# Design review: a minibinder against acireductone dioxygenase

The target is an acireductone dioxygenase from Protostomia, a metal-dependent enzyme of the methionine salvage pathway. The site combines an exposed, acidic strand edge, charged loops and a pocket lined with aromatic side chains.

Target sequence: MVRAWYMDDSSEDQRLEHHRNPPKFIEIPQLCKSTGVEHFKIKHDSFETDDVLLNLKKERGYTYEDEFQTEESRPDYEAKLRTFYTEHIHTDEEIRLCLSGSGYFDVRDANDEWIRIEVTPGDLIIIPSGIYHRFTLDTKNFIRVKRYFVGEPIWTPYNRPADKMEARLNYLNKLKAGF

Starting minibinder, 68 residues: FADSLRLVYYDNGEPPNLDVRRRALALIDEIRAAPPAEQPAILERARRYLEESGSNYAVVDDENALPF

Computed backbone of the complex, before any changes:
């Protein structure tokens, strides 16, 4: 079962779990209602033939896919990690399937509080266009993901503040209307 | 150069050729391990292999692409 929780406000290592005291977990259905983030469980060791994934790709029109993994040996590794953890939005939804390793996607809720979402192999997460979010590895320091997109991707992050962007305003309208 | 390389698949509803995928990923790993002077030649070989395979796979060099 995928885990999600409200984060503490500690400035300790971003790769730690950052639970509140007492811990404040949120269930995936409630996460979806409160943020629009979606989750699907995929068979990561046979994902090419997983019916949930195949159906999702047909229904949503994901015609593009690639694969990314973190590589600690690269000279730009630390700069990339800082870039991933810089709070931002995209103009399209972010679709990621964890194939190996693990990591955290953090999203802001309606009260501008951070919710940390743990992903492990088989977790497919869809982060809405216009939601403020960020990514970090956990202490295992490795993740391999599939990325999906409708057509040719636009990966550009728009760092906060981005409150006047059309994608942000559209997200806020959806948030008010309810997911 | 080599750290910006990605294997891309354009899904038209056809079954993916998983042997091509596996070999293309191995070629990308070979490029990343090679001395910089040899990397362009290995990349050219990988792209030629993918074109000749008739697969929907391509190697893309996009230094500005961000994964998250």
């Amino acid at each position: 079962m995928v885990r999600a929780w409200y984060m503490d406000d500690s400035s300790e290592d971003q790769r730690l779990e950052h639970h509140r005291n007492p811990p404040k977990f949120i269930e995936i259905p409630q996460l979806c209602k409160s943020t629009g983030v979606e989750h699907f469980k995929i068979k990561h060791d046979s994902f090419e033939t997983d019916d949930v994934l195949l159906n999702l790709k047909k229904e949503r029109g994901y015609t593009y896919e690639d694969e990314f993994q973190t590589e600690e040996s690269r000279p730009d590794y630390e700069a990339k990690l800082r870039t991933f953890y810089t709070e931002h939005i995209h103009t399209d939804e972010e679709i990621r399937l964890c194939l190996s390793g693990s990591g955290y996607f953090d999203v802001r809720d309606a009260n501008d509080e951070w919710i940390r979402i743990e992903v492990t192999p088989g977790d497919l997460i869809i982060i809405p266009s216009g939601i403020y979010h960020r990514f970090t590895l956990d202490t295992k320091n490795f993740i391999r993901v599939k990325r999906y997109f409708v057509g040719e991707p636009i990966w550009t992050p728009y760092n906060r503040p981005a409150d006047k962007m059309e994608a942000r305003l559209n997200y806020l309208n959806k948030l008010k209307a309810g997911f | 150069f080599a750290d910006s390389l990605r294997l891309v698949y354009y899904d038209n509803g056809e079954p993916p050729n998983l042997d091509v995928r596996r070999r293309a990923l191995a070629l990308i790993d070979e490029i990343r391990a090679a001395p910089p002077a040899e990397q362009p030649a290995i990349l050219e070989r990988a792209r030629r292999y993918l074109e000749e395979s008739g697969s929907n796979y391509a190697v893309v060099d996009d230094e500005n692409a961000l994964p998250f």

At the outset, the binder's first strand pairs with the target's edge through backbone hydrogen bonds, Y9 to target E65 and neighboring D11 to target T63. R21 and R32, on the binder's first helix, form salt bridges with target E67 and E71. The binder's N-terminal loop lies by target R74, and its last residue, F68, sits in the pocket.

All structures and binding changes here are computed, not measured. Mutations are always in the binder, and each variant is built on and compared with the current lead, initially the starting design.

## 1. Y9→H/Y10→T

Benchmarked against the starting design, Y9→H/Y10→T ranks lower for predicted binding. In the parent, Y9 rests against target E65, while Y10 lies on target Y64 and hydrogen-bonds to target E152. The variant has no reliable pose. Smaller side chains may cover the strand edge less well, but the two effects cannot be separated.

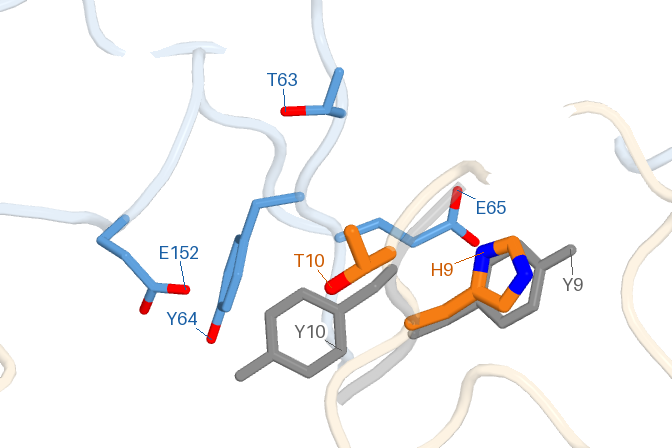
Y9→H/Y10→T beside target T63, Y64, E65 and E152, with old side chains in gray, new ones in orange and target residues in blue. Throughout, dashed lines are the polar contacts of just the one model drawn; the text counts only contacts that most of the models share.

## 2. R6→Y/P67→Y

R6→Y/P67→Y is predicted to help binding and becomes the current lead. R6 sat near the like charge of target R147, whereas Y6 lies against target D66 and F68. Position 67, in the C-terminal loop, trades contacts with target F68, F84 and R96 for packing against target T83, W155 and P157 and a backbone hydrogen bond to R147.

Binder L7 also gains backbone pairing with target E67, though binder F68 loses its backbone bond to target H88. Charge relief and new aromatic packing are both plausible causes, and neither is isolated.

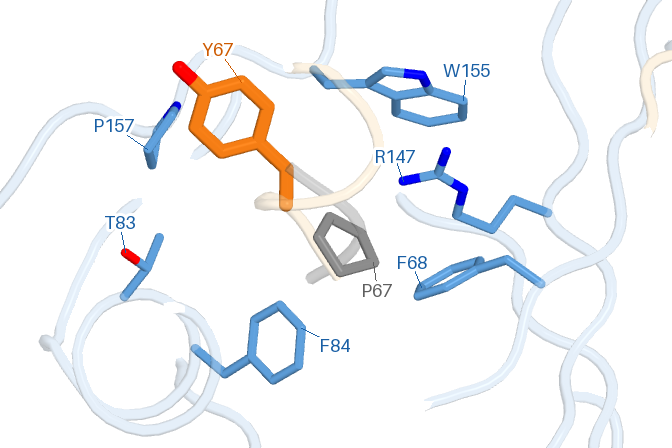
P67→Y with target F68, T83, F84, R147, W155 and P157.

## 3. D3→V/Y6→F

Think of D3→V/Y6→F as roughly neutral for predicted binding, so the current lead stays. In the N-terminal loop, D3 has a salt bridge to target R74 but sits near acidic target D76. Valine removes both interactions and makes a backbone hydrogen bond to R74. F6 keeps contact with target F68 and touches target R147 in place of D66. The mutations may each be mild, or they may cancel.

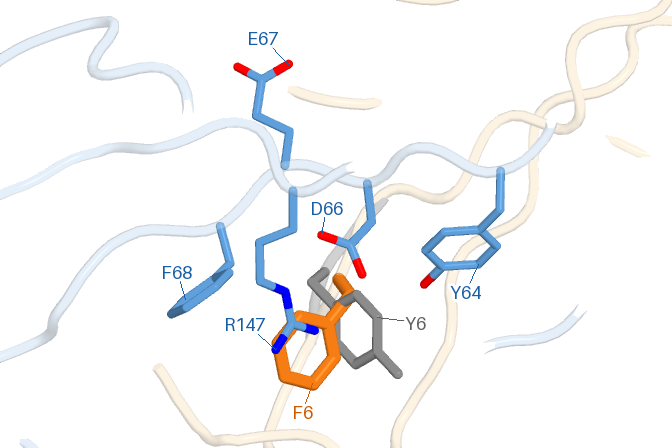
Y6→F with target Y64, D66, E67, F68 and R147.

## 4. Y10→L

The affinity predicted for Y10→L falls far below that of the current lead. The model cannot place this variant with confidence. Leucine is hydrophobic, but has neither a flat ring to lay on target Y64 nor a hydroxyl for target E152. One or both features probably matter at this strand position, which also fits the result with threonine in variant 1.

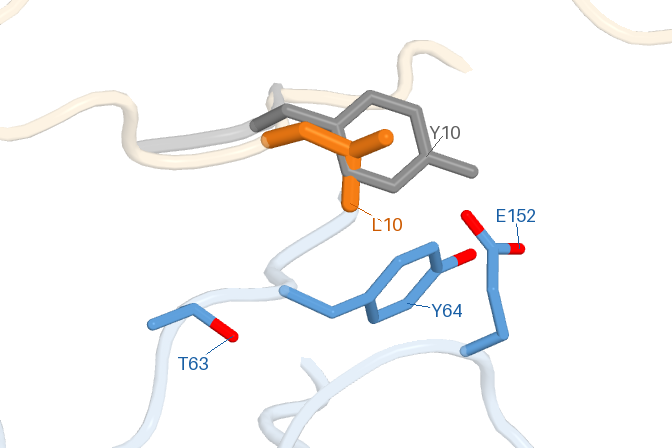
Y10→L with target T63, Y64 and E152.

## 5. Y67→F

Y67→F ranks about level with the current lead for predicted binding and is not carried forward. Phenylalanine keeps the packing against target T83, W155 and P157 and the backbone hydrogen bond to target R147. The hydroxyl appears dispensable here, since the ring and main chain supply the contacts.

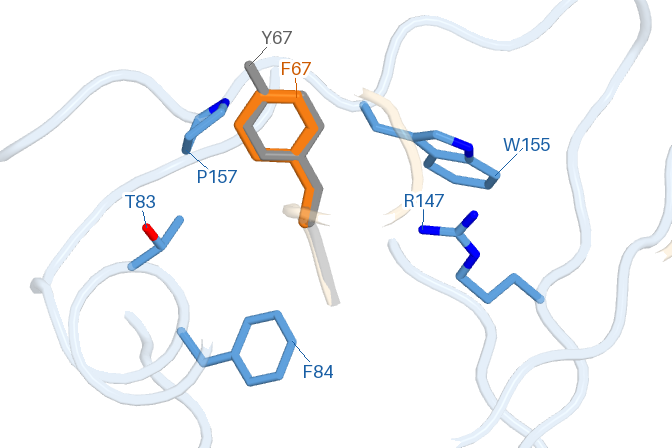
Y67→F with target T83, F84, R147, W155 and P157.

## 6. Y6→I/L7→Y

In the prediction, Y6→I/L7→Y hurts binding badly. Both positions are on the pairing strand, where Y6 covers target D66 and F68 and the L7 backbone bonds to target E67. No dependable pose emerges. Losing the ring at 6 or adding bulk at 7 could unsettle the strand, but the pair does not show which.

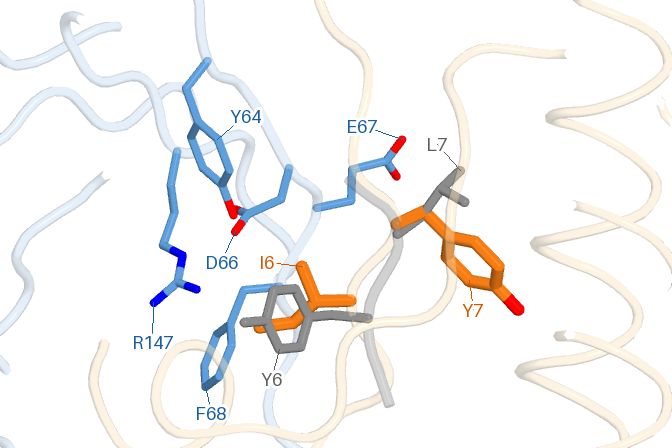
Y6→I/L7→Y with target Y64, D66, E67, F68 and R147.

## 7. L7→I/F68→W

L7→I/F68→W amounts to a large downgrade in predicted binding. In the current lead, binder F68 nestles among target F68, F84, F105, F135, I143 and V145, and its backbone bonds to target R96. The variant's placement is too uncertain to read contacts from. Tryptophan may be too large for the pocket, although branching next to the backbone at strand position 7 could also contribute.

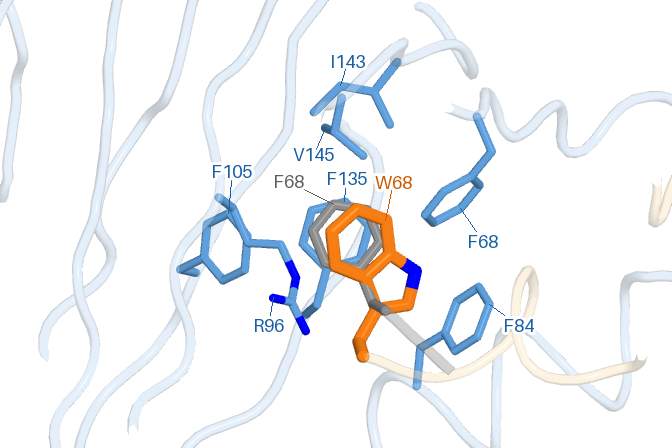
F68→W with target F68, F84, R96, F105, F135, I143 and V145.

## 8. D3→Y

The predicted affinity of D3→Y far exceeds that of the current lead, which it replaces. Tyrosine gives up the salt bridge to target R74, bonds to that residue through its backbone, and rests against target D76, where aspartate faced a like charge. Elsewhere, binder S4 gains a hydrogen bond to target K80 and binder R32 regains its salt bridge to target E71.

Charge relief may help, but valine also removed the charge in variant 3, alongside Y6→F, with no net gain. The ring may additionally help seat the loop.

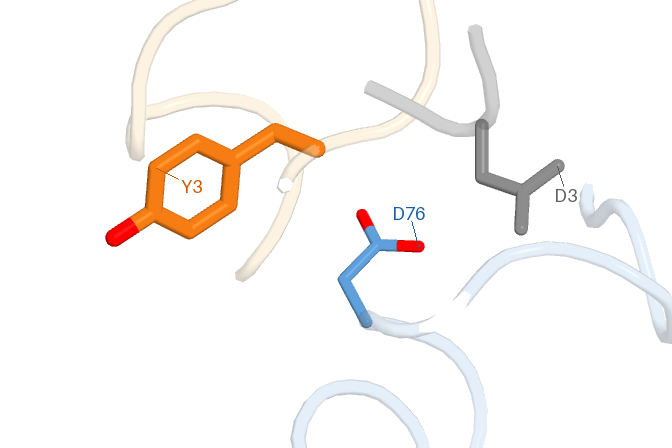
D3→Y beside target D76, with the old binder laid onto the new pose.

## 9. F1→Y/V60→K

Against the current lead, F1→Y/V60→K ranks higher for predicted binding and takes its place. Y1 keeps the backbone hydrogen bond to target R74, adds packing against it, and gains a hydrogen bond to target E71. Position 60, on the second strand, has no consistent target contact as either valine or lysine. The contacts point toward the new hydroxyl, but an indirect effect of K60 cannot be excluded.

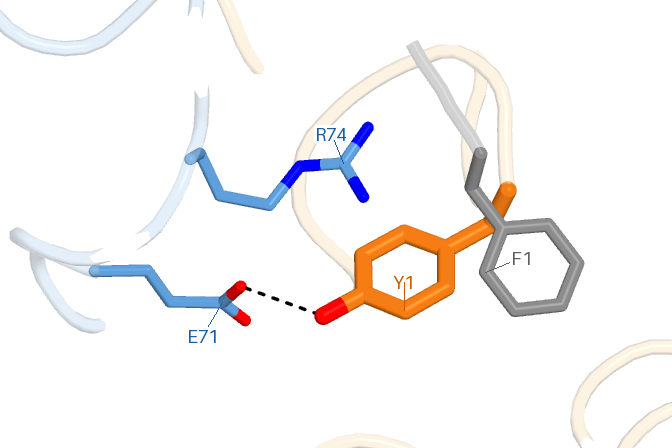
F1→Y with target E71 and R74.

## 10. R32→W

R32→W is expected to hurt binding severely. From the first helix, R32 hydrogen-bonds to target Q69 and forms a salt bridge with target E71, despite the nearby positive charge of target R144. Tryptophan loses these and lies against target R74 and P75, while binder Y1 loses its hold on E71 and R74. The bulky ring seems to sacrifice a polar anchor and disturb the N-terminus as well.

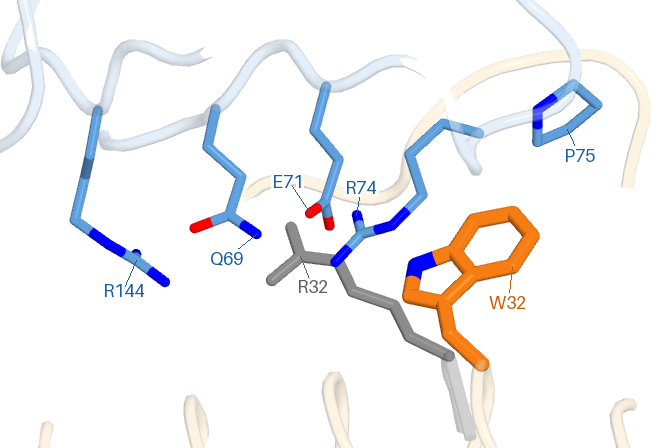
R32→W with target Q69, E71, R74, P75 and R144.

## 11. A65→Q

A65→Q is a steep downgrade in computed binding. Alanine, in the C-terminal loop, only grazes target F68 and K80. Glutamine reaches out to hydrogen-bond with target R74 and K80, but binder Y1 again loses its contacts with target E71 and R74. The longer side chain may compete with the N-terminus for R74, so that its new bonds cost more than they provide.

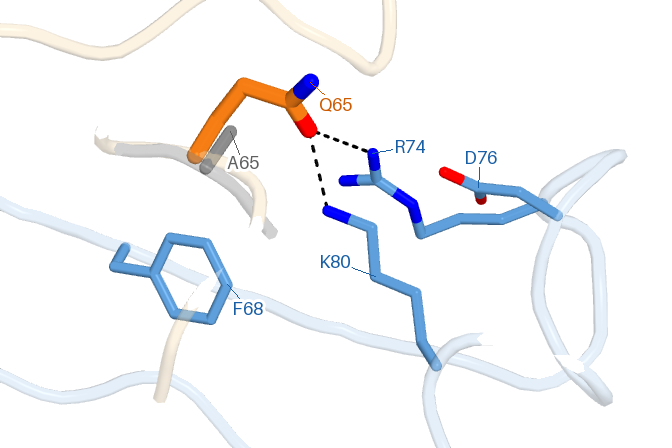
A65→Q with target F68, R74, D76 and K80.

## 12. Y3→W/R32→S

Predicted affinity for Y3→W/R32→S trails that of the current lead. Y3 now only brushes target R74 and D76, and W3 makes a backbone hydrogen bond to R74. Serine at 32 hydrogen-bonds to target E71 but loses the salt bridge and the contact with target Q69. Binder Y1 also lets go of E71. A need for arginine's reach and charge would fit both this result and variant 10, though W3 may share responsibility.

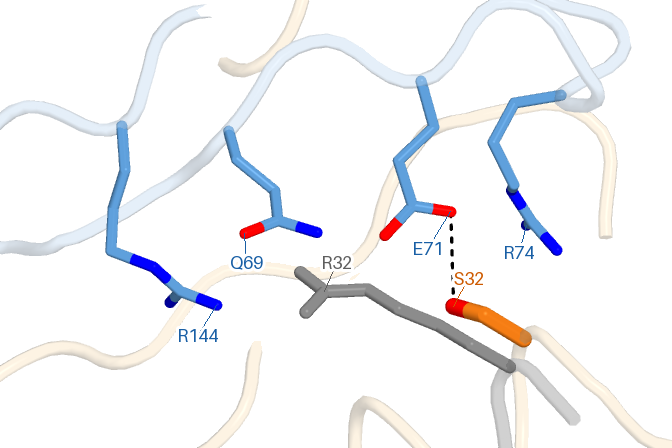
R32→S with target Q69, E71, R74 and R144.

## 13. L7→F/R21→K

Set beside the current lead, L7→F/R21→K ranks far lower for predicted binding. F7 preserves backbone pairing with target E67. On the first helix, K21 keeps the salt bridges to target E48 and E67, but loses arginine's packing against target F47 and comes near the like charge of target K146. Binder L25 also loses contact with E67. This pair alone cannot apportion the loss.

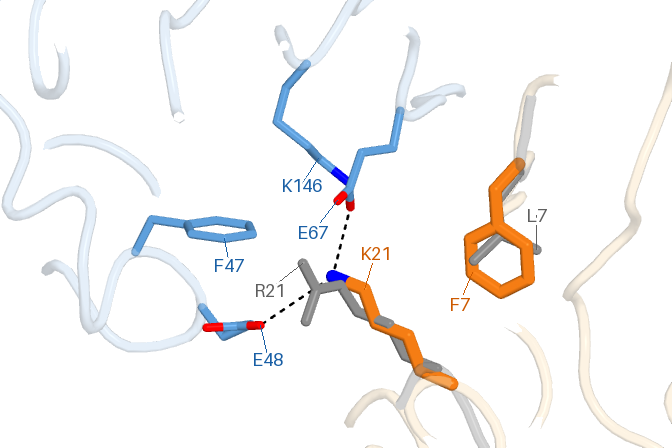
L7→F/R21→K with target F47, E48, E67 and K146.

## 14. Y1→F/V8→M

Y1→F/V8→M is modelled as hurting binding. F1 still lies against target R74, but loses the hydrogen bonds to target E71 and R74. On the pairing strand, valine touches target Y64 and D66, whereas methionine touches only Y64. Either the missing hydroxyl or the loss of a compact, strand-favoring side chain could account for the decline.

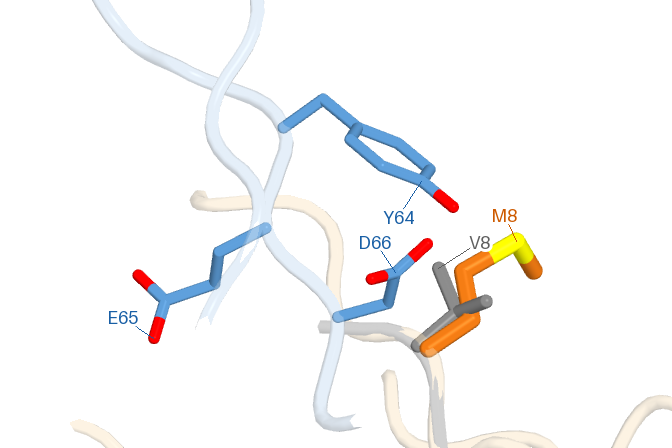
V8→M with target Y64, E65 and D66.

## 15. R21→K

Read R21→K as a major downgrade to predicted binding. As in variant 13, lysine retains the salt bridges to target E48 and E67, loses contact with target F47 and approaches target K146. This mutation alone is therefore enough for a large loss, leaving the effect of L7→F unresolved. Positive charge seems insufficient here: arginine's broad, flat guanidinium group probably lets it engage the acids and the aromatic ring together.

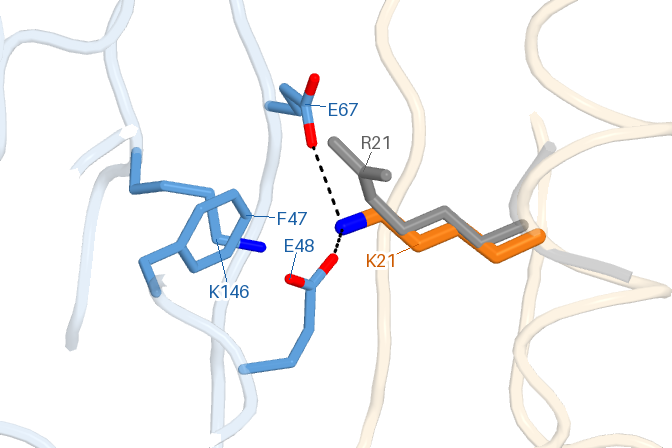
R21→K with target F47, E48, E67 and K146.

## 16. Y3→G/Y67→T

The affinity expected from Y3→G/Y67→T is far short of the current lead's. Glycine makes no lasting target contact, and binder Y1 and A2 lose their backbone bonds to target R74. T67 touches target H90 and P157, but gives up target W155 and the backbone bond to target R147. A looser N-terminal loop and the missing ring at 67 could both contribute.

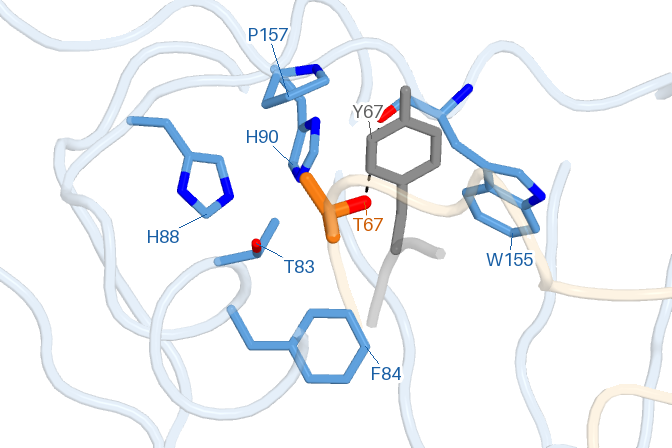
Y67→T with target T83, F84, H88, H90, W155 and P157.

## 17. Y1→F/Y9→I

Y1→F/Y9→I ranks far below the current lead for predicted binding. F1 loses the hydrogen bond to target E71 and scarcely reaches target R74. I9 keeps both backbone pairing and packing with target E65, yet its neighbor Y10 loses contact with target Y64. The drop is larger than in variant 14, which shares Y1→F, hinting that position 9 helps hold the strand in place.

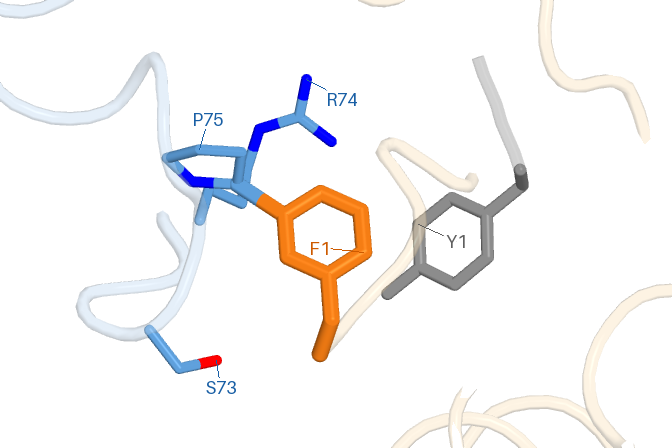
Y1→F near target S73, R74 and P75, with the old binder laid onto the new pose.

## 18. Y9→F/R21→F

Y9→F/R21→F is predicted to hurt binding heavily. Position 9, beside target E65, loses only a hydroxyl, while position 21 loses the charge that pairs with target E48 and E67. The model finds no trustworthy pose. Given variant 15, removing arginine is the likelier cause, but Y9→F is untested alone.

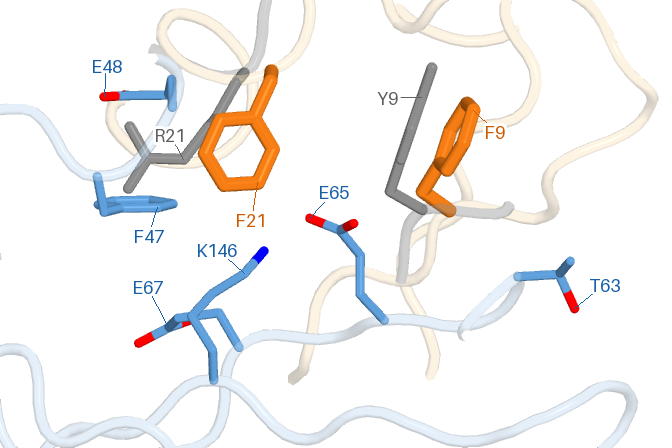
Y9→F/R21→F with target F47, E48, T63, E65, E67 and K146.

## The resulting design

The best design is variant 9, which carries F1→Y/D3→Y/R6→Y/V60→K/P67→Y relative to the start. It ranks far above the starting design for predicted binding, and its modelled interface is confident.

Final sequence: YAYSLYLVYYDNGEPPNLDVRRRALALIDEIRAAPPAEQPAILERARRYLEESGSNYAVKDDENALYF

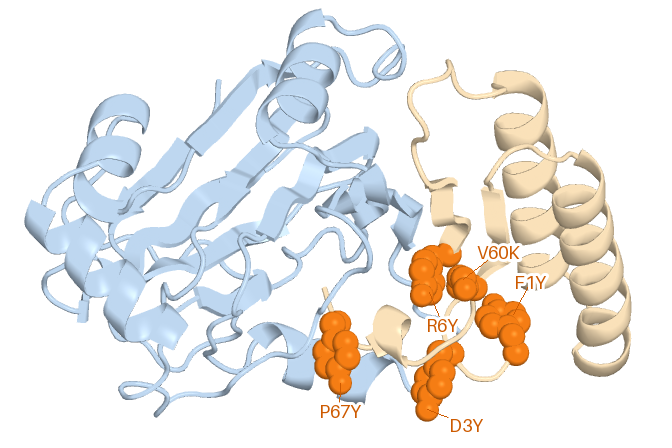
The whole final complex, with the target in pale blue, the binder in pale orange and side chains that differ from the start as orange spheres.

## What this target wants from a binder

The predictions favor a binder strand paired with target T63 to E67. Tyrosine at binder position 10, reaching target Y64 and E152, has the clearest support. Paired mutations also favor an aromatic at 6, leucine at 7, valine at 8 and tyrosine at 9, though none is tested alone.

On the helix, they favor arginine at 21, against target F47, E48 and E67, and arginine at 32, against target Q69 and E71. At the C-terminus, tyrosine or phenylalanine suits position 67 beside target W155 and P157. Phenylalanine at 68 fills the aromatic pocket, and its only replacement comes in a double mutant.

At the N-terminus, the predictions favor tyrosine over aspartate at 3 and, less certainly, tyrosine at 1 linking target E71 and R74. Position 60 has no demonstrated role.

They disfavor leucine at 10, lysine at 21, tryptophan at 32 and glutamine at 65, each costly by itself. Above all, check what a new contact displaces: added packing or hydrogen bonds can accompany weaker predicted binding when the N-terminal loop loses its hold on the target.